User: The target is a TIGR03067 domain-containing protein from Fodinibius, possibly a single domain of it.

Target sequence: MKYLILLLVCVAVSCQSNDQRLEEGRWIGSLSPMSHPDMENPVAYAVSYNENDELEIILIGPSGDPIQTRKPELKADTLTFSFKEPEEQVFLNCKLVREQSAFSGKCTDMEGKWAQFTMNPPQ

Starting antibody Fv, numbered sequentially along each chain (H: heavy, L: light): VH: EVKLVESGGGLVKLGGSLKLSCAASGFTFSDYRMSWVRQTPEKRLELVAAISRGGSYTYYPDTVKGLFTISRDNAKNTLYLQMSRLKSEDTALYYCTRVDSEGFFFSIIDYWGQGTSVTVSS VL: DIVLTQSTSSLSASLGDRVTITCRASQDIFKNLSWYQQRPDGTVKLLIYYASRLHSGVPSRFSGSGSGTDYSLTITNLEQEDIATYFCQQKNWNRYLTFGGGTKLEIK

Predicted starting complex, target first:
């Protein structure tokens, strides 16, 4: 009985140590504005970790131009980041929530307008 | 009925300045992004400035950045374009345009004014 | 920049005809394409957005189609008031808005 309890605790602790990393690589998703949900456009996410083991996410739009995100952070099941849209010169704050292996949620501008974003793991 | 009426165009010398106005009516002006589109003598259409609903965010293509300034007065339902150091290539018909703000990044220009003509002479 | 090419700059047709105006993008624009009508007096109106969506108040004889890089505007049962120049326009979420060069439609 004592060994079974210790084994369960070690397994639980070991399983939790890997929950906070995103799979590195190309994540694929879509975005659609709140008023025009059928106007879906592709978005890709280049996910990596730098020399200091800090999360980096680069958005790649349909034309292929990269947009560096600011302050990407995964906290439990919630991924947050912000970015600047070049033509409108606005910052967007994104909050995506994990469901299984994928994330989905909203990117919202400073005036409260938002678009739905999805982010699916590589492959 | 959505209405956009531009004014302030005319003849101006090289290096001069001009301020265009656009009076808006028939809709809630502050709910919409706005822009200026010009048509050159060669009939090409070009976006030259855009502004957010509250006026805090602006866009300019490189050709006019630092030379043109878009602004809006939501209390007066008026859009403006201040043009400075005008060049011959700025000769065009300037349209005030309304952008469907529900398109987010997908700029759908749903209403155009009649245009105001700007001629830059040497 | 994304270039839109309207290969036909001028087109003549008869009343009642069916005409098709084309627009080609330099890369995939994922149906983010609008069509505008500029009448001879300079008035401009939105006809089609998102490649195929008819704007409110536009006659049903106008239609749009296409995907990827190739798009078209079709006018059936051509009427005198359809004398105009037709422009395509694109805007992707991370690129600057651009217009095609226009196609002038004349009635024989």
């Amino acid at each position: 009985m004592k060994y079974l309890i210790l084994l369960l605790v070690c397994v639980a602790v070991s399983c939790q140590s890997n929950d906070q990393r995103l799979e590195e690589g190309r994540w694929i998703g879509s975005l659609s504005p709140m008023s025009h949900p059928d106007m879906e456009n592709p978005v890709a996410y280049a996910v990596s970790y730098n020399e200091n083991d800090e999360l980096e996410i680069i958005l790649i739009g349909p034309s292929g131009d990269p947009i560096q995100t600011r302050k990407p952070e995964l906290k439990a099941d919630t991924l947050t980041f912000s970015f600047k849209e070049p033509e409108e010169q606005v910052f967007l704050n994104c909050k995506l929530v994990r469901e299984q292996s994928a994330f989905s949620g909203k990117c919202t501008d400073m005036e409260g307008k938002w678009a739905q974003f999805t982010m699916n793991p590589p492959q | 009925e959505v209405k956009l009426v531009e004014s302030g165009g005319g003849l101006v010398k090289l290096g001069g300045s001009l301020k265009l106005s656009c009076a808006a009516s028939g809709f809630t002006f502050s709910d919409y992004r706005m822009s200026w589109v010009r048509q050159t003598p060669e009939k090409r259409l070009e976006l030259v400035a855009a502004i957010s609903r509250g006026g805090s965010y602006t866009y300019y293509p490189d050709t006019v950045k630092g030379l043109f300034t878009i602004s809006r007065d939501n209390a007066k339902n008026t859009l403006y374009l201040q043009m400075s150091r005008l060049k011959s290539e700025d000769t065009a018909l300037y349209y005030c345009t309304r952008v469907d703000s529900e398109g987010f990044f997908f700029s759908i220009i749903d209403y155009w004014g009649q245009g105001t003509s700007v001629t830059v002479s040497s | 920049d994304i270039v839109l090419t309207q290969s036909t700059s001028s087109l003549s047709a008869s009343l009642g005809d069916r005409v098709t105006i084309t627009c080609r993008a330099s890369q995939d624009i994922f149906k983010n394409l609008s069509w505008y009508q500029q009448r001879p007096d300079g008035t401009v109106k939105l006809l089609i957005y998102y490649a195929s969506r008819l704007h409110s108040g536009v006659p049903s004889r106008f239609s749009g189609s296409g995907s990827g890089t190739d798009y078209s505007l079709t006018i059936t049962n051509l009427e005198q008031e359809d004398i105009a120049t037709y422009f395509c326009q694109q805007k992707n979420w991370n690129r600057y808005l651009t217009f095609g060069g226009g196609t002038k439609l004349e009635i024989k």

Expert: The structures and binding outcomes here are all predictions, with no measurements behind them.

User: Might L:L97D be expected to bind the target more poorly?

Expert: No; predicted binding is similar. L:L97, in CDR-L3, only grazes target E87, and aspartate makes no lasting contact, so the position seems peripheral. The starting design remains the parent.

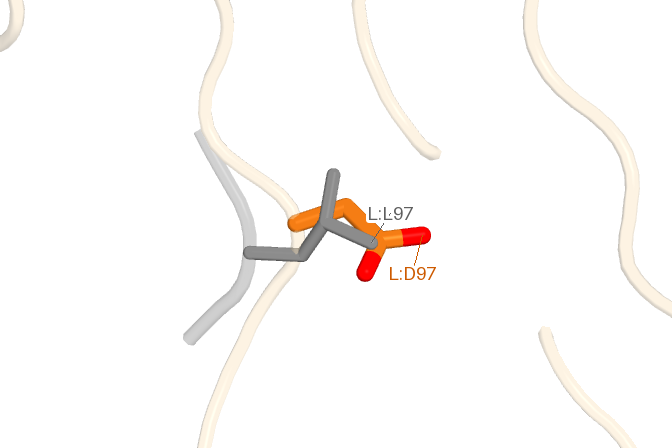
L:L97D, with the old side chain gray and the new orange; target residues, blue in these close-ups, are too distant to appear. Here and below, any dashes link polar atoms that lie close in one sampled model; some don't hold up in repeat predictions, and the text doesn't count them.

User: Tag H:Y57F as better, worse or a tie.

Expert: A predicted tie, so the parent stays. This CDR-H2 ring keeps target Q89 and V90 while trading M110 for K84 and F91. Its hydroxyl appears dispensable.

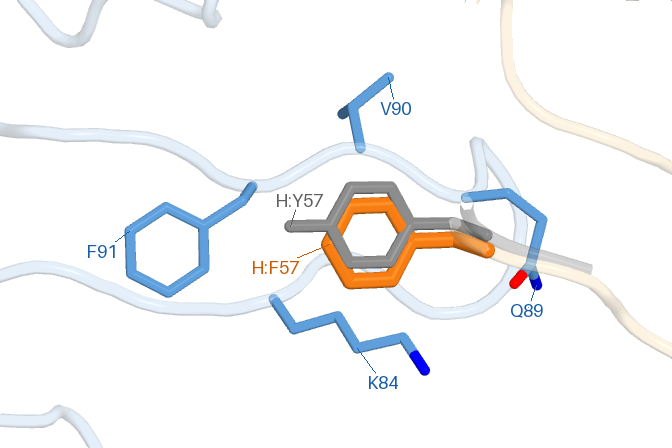
H:Y57F with target K84, Q89, V90 and F91.

User: Should L:Y96L be carried forward?

Expert: Optional; modelled binding is unaffected, and it is left out. The CDR-L3 tyrosine rests against target E87, which leucine hardly reaches. L:K91 also loses its salt bridge to E87, suggesting neither contact is essential.

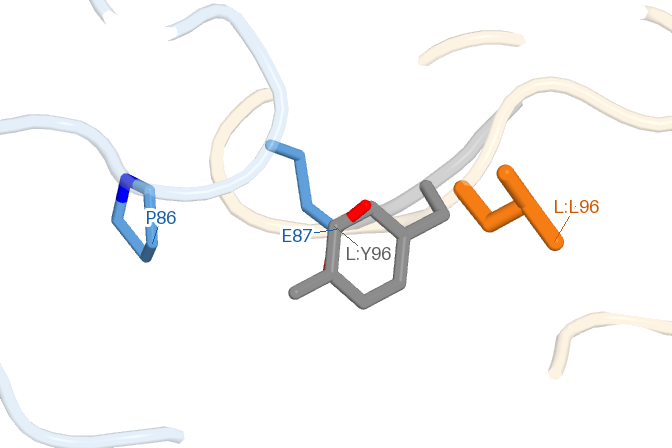
L:Y96L with target P86 and E87.

User: Would you expect H:F106L to weaken binding?

Expert: No; the prediction is about level, and the parent stands. In CDR-H3, phenylalanine lies against target L31, P33, M39 and N41, whereas leucine just brushes the last two. The contacts don't explain why that costs so little.

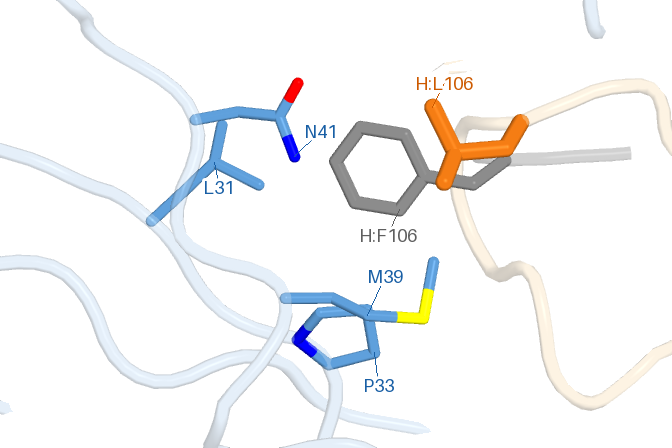
H:F106L with target L31, P33, M39 and N41.

User: Is L:F30Y/L:Y96P better, worse or a tie?

Expert: A computed tie, and neither is kept. Tyrosine in CDR-L1 covers target P42 and P62 as phenylalanine does, and L:P96 still meets E87. Both positions preserve their packing.

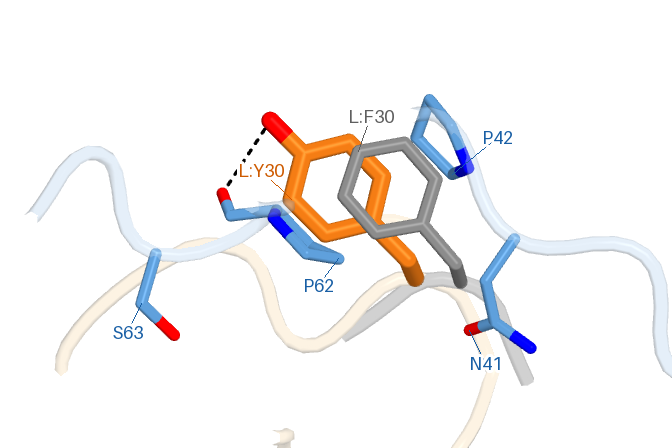
L:F30Y with target N41, P42, P62 and S63.

User: Should L:R53Y be adopted?

Expert: Yes; it is predicted to boost binding and becomes the parent. The CDR-L2 arginine forms a salt bridge with target D38. Tyrosine hydrogen-bonds to D38 instead and packs against H36, which L:Y50 now reaches too. Covering this target loop may be worth more than an exposed charge pair.

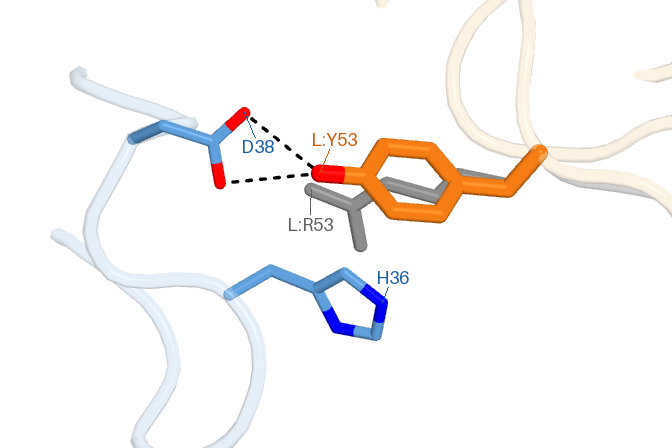
L:R53Y with target H36 and D38.

User: Might L:F30R/L:Y53M bind more poorly?

Expert: Yes, far poorer binding is expected, and the pair is dropped. It removes the rings lying on target P42 and P62 and on H36. The variant cannot be placed reliably, so its contacts are unknown, and neither substitution can be singled out.

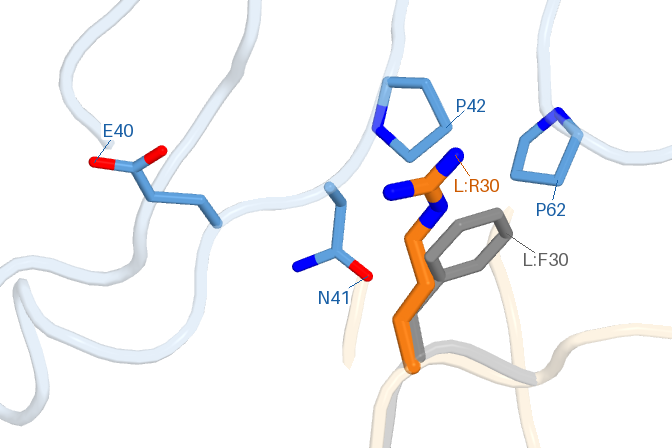
L:F30R laid onto the parent's pose, with target E40, N41, P42 and P62.

User: How would you tag H:G103Y/L:N94I?

Expert: Worse in the prediction, so the parent stays. H:Y103 reaches target H36 and M39, where glycine has no stable contact, but L:Y50 and L:Y53 lose their packing on H36. In CDR-L3, isoleucine exchanges asparagine's hydrogen bonds to target S63 and the D65 backbone for packing on D65 and I67. Displaced rings or lost hydrogen bonds could be responsible.

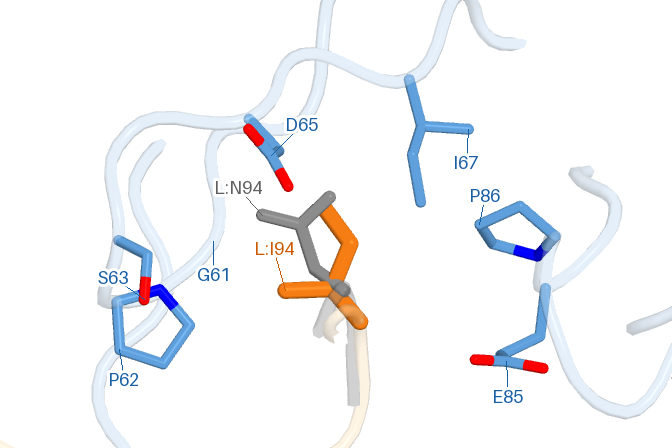
L:N94I with nearby target residues, including G61, S63, D65 and I67.

User: Should H:F106Y go into the design?

Expert: No; it is predicted to undermine binding and is set aside. The ring keeps target P33 but leaves L31 and N41 for H36. Since leucine is tolerated here, the site may dislike a polar hydroxyl or extra length.

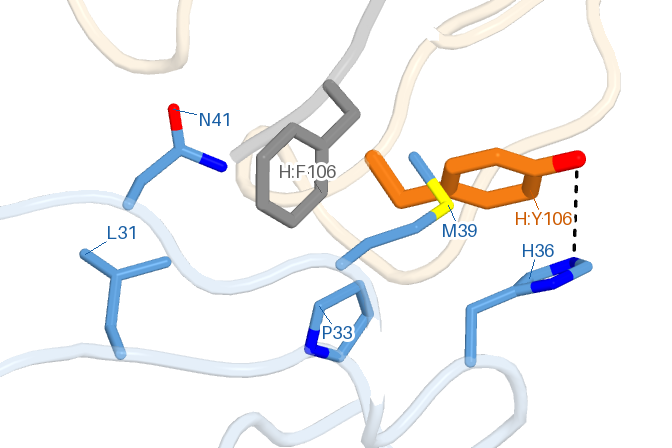
H:F106Y with target L31, P33, H36, M39 and N41.

User: Is L:N94D likely to bind more poorly?

Expert: No; it is predicted to bind better and becomes the parent. Aspartate gives up the hydrogen bond to the target's D65 backbone, but stays on G61 and bonds to both the side chain and backbone of S63. A closer fit to this loop may help, as may new backbone hydrogen bonds between H:R53 and target E111.

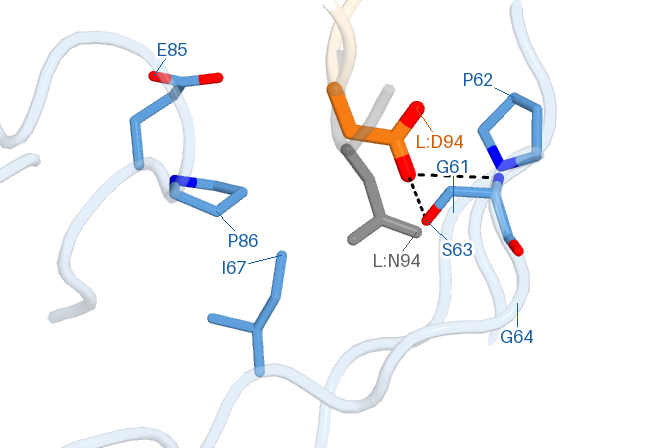
L:N94D with nearby target residues, including G61, P62 and S63.

User: Better, worse or a tie for L:N92L/L:D94G?

Expert: Better, by prediction, and both enter the parent. In CDR-L3, leucine settles against target P62, which asparagine only skims, while glycine gives up the S63 hydrogen bonds. H:F105 gains target C107 and H:F106 regains M39. Nonpolar packing and a more flexible loop could both contribute, but their effects can't be separated.

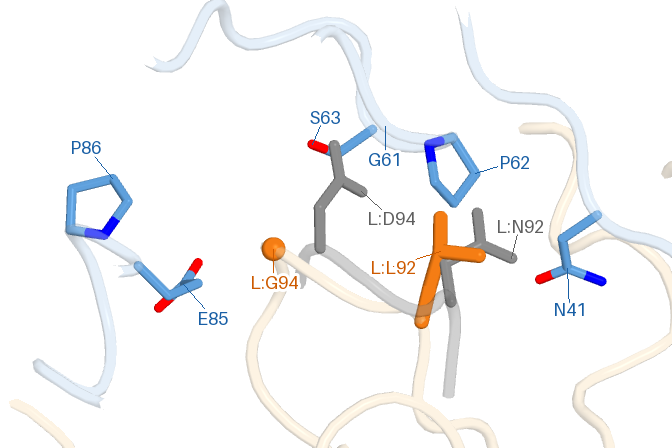
L:N92L/L:D94G with nearby target residues, including G61, P62 and S63.

User: Should L:R95L/L:Y96P be taken forward?

Expert: Optional; expected binding is about the same, so the parent stands. L:L95 packs on target P62 and S63 but lacks arginine's D65 salt bridge and S63 hydrogen bond. L:P96 touches E87 without tyrosine's hydrogen bond. These polar links seem replaceable.

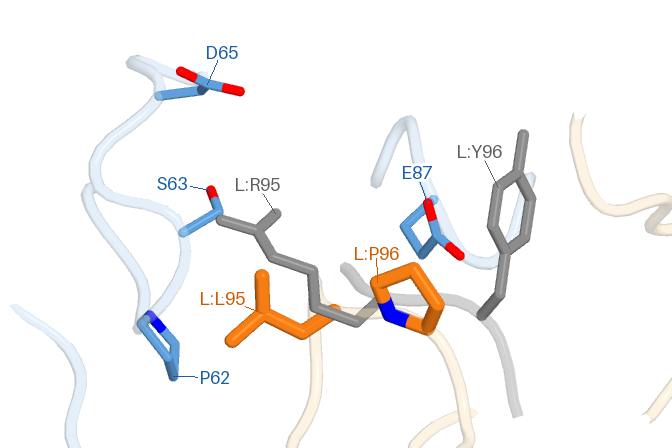
L:R95L/L:Y96P with target P62, S63, D65 and E87.

User: Might H:F104I/H:F105N weaken binding?

Expert: Yes, poorer binding is expected, and both are discarded. In CDR-H3, H:F105 sits among target L31, F83, L92, C107, A115 and F117, while asparagine holds none of them. H:I104 keeps target L92 but shifts from E85, E88 and V90 to W114 and A115. Vacating the hydrophobic patch is a plausible cause, though neither substitution is tested alone.

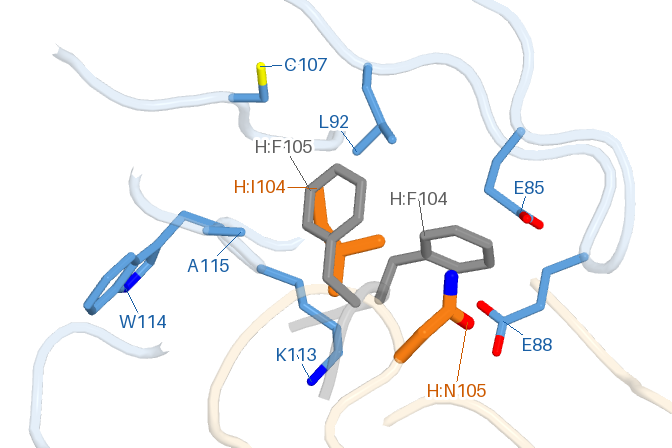
H:F104I/H:F105N with nearby target residues, including L92, C107, W114 and A115.

User: Which tag fits H:F106D/L:K91H?

Expert: Far worse, as modelled; the parent stays. Aspartate abandons the ring's broad contact with target L31, S32, M39, N41 and A115, only grazing P33. Histidine in CDR-L3 loses lysine's salt bridge to target E88. A charge probably suits the largely nonpolar H:106 site badly, but either substitution may contribute.

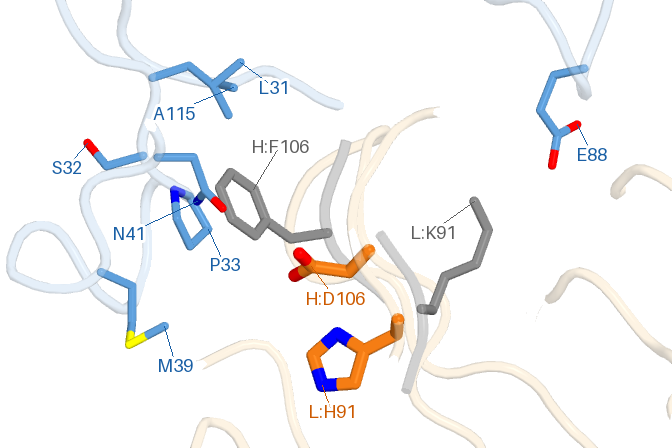
H:F106D/L:K91H with nearby target residues, including L31, P33, M39 and E88.

User: Should L:Y50E be included?

Expert: No; it is predicted to undermine binding severely and is rejected. The CDR-L2 tyrosine spans target P33, H36 and M39. Glutamate hydrogen-bonds to H36 and keeps M39, but loses the packing on P33 and H36. This loop seems to need a broad ring, and its acidic D38 may also disfavor a negative charge.

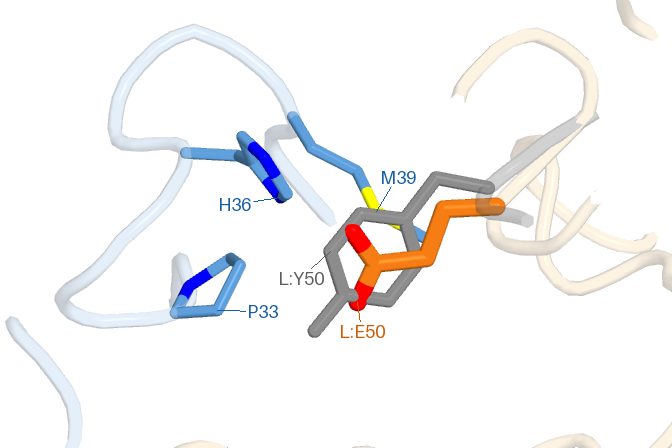
L:Y50E with target P33, H36 and M39.

User: Might H:R53Y be expected to bind more poorly?

Expert: No; predicted binding is similar, and the parent is retained. In CDR-H2, tyrosine preserves the packing on target E111 and K113 and a backbone hydrogen bond to E111. It loses arginine's E111 salt bridge but also the repulsion from K113, which may even out.

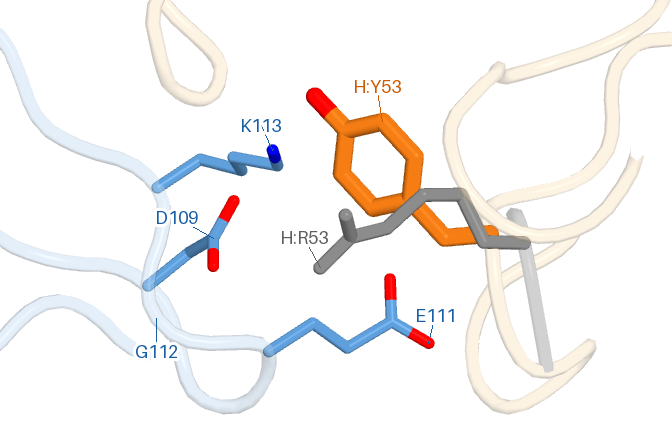
H:R53Y with target D109, E111, G112 and K113.

User: Which design is best overall, and what does this target want?

Expert: The best carries L:R53Y/L:N92L/L:N94G relative to the start and is predicted to bind far better, with a confidently modelled interface.

Final sequence: VH: EVKLVESGGGLVKLGGSLKLSCAASGFTFSDYRMSWVRQTPEKRLELVAAISRGGSYTYYPDTVKGLFTISRDNAKNTLYLQMSRLKSEDTALYYCTRVDSEGFFFSIIDYWGQGTSVTVSS VL: DIVLTQSTSSLSASLGDRVTITCRASQDIFKNLSWYQQRPDGTVKLLIYYASYLHSGVPSRFSGSGSGTDYSLTITNLEQEDIATYFCQQKLWGRYLTFGGGTKLEIK

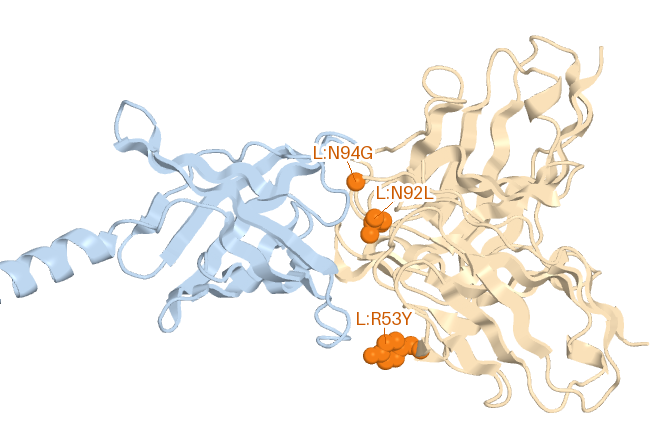
The final complex, with the target pale blue, the binder pale orange and the substituted side chains as orange spheres.

The predictions favor a hydrophobic center, with H:F104, H:F105, H:F106 and L:W93 on the target's strands around L31, F83, L92 and F117. H:106 accepts phenylalanine or leucine, while L:W93 is untested. They also favor tyrosines at L:50 and L:53 against the target's H36 loop. Near target P62, they favor a ring at L:30 and leucine at L:92 paired with glycine at L:94.

H:53, H:57 and L:95 to L:97 tolerate the substitutions tried, and several salt bridges appear expendable. What the predictions disfavor is glutamate at L:50, tyrosine at H:106, and combinations that replace the rings at H:105, H:106 or L:30 with polar or charged side chains.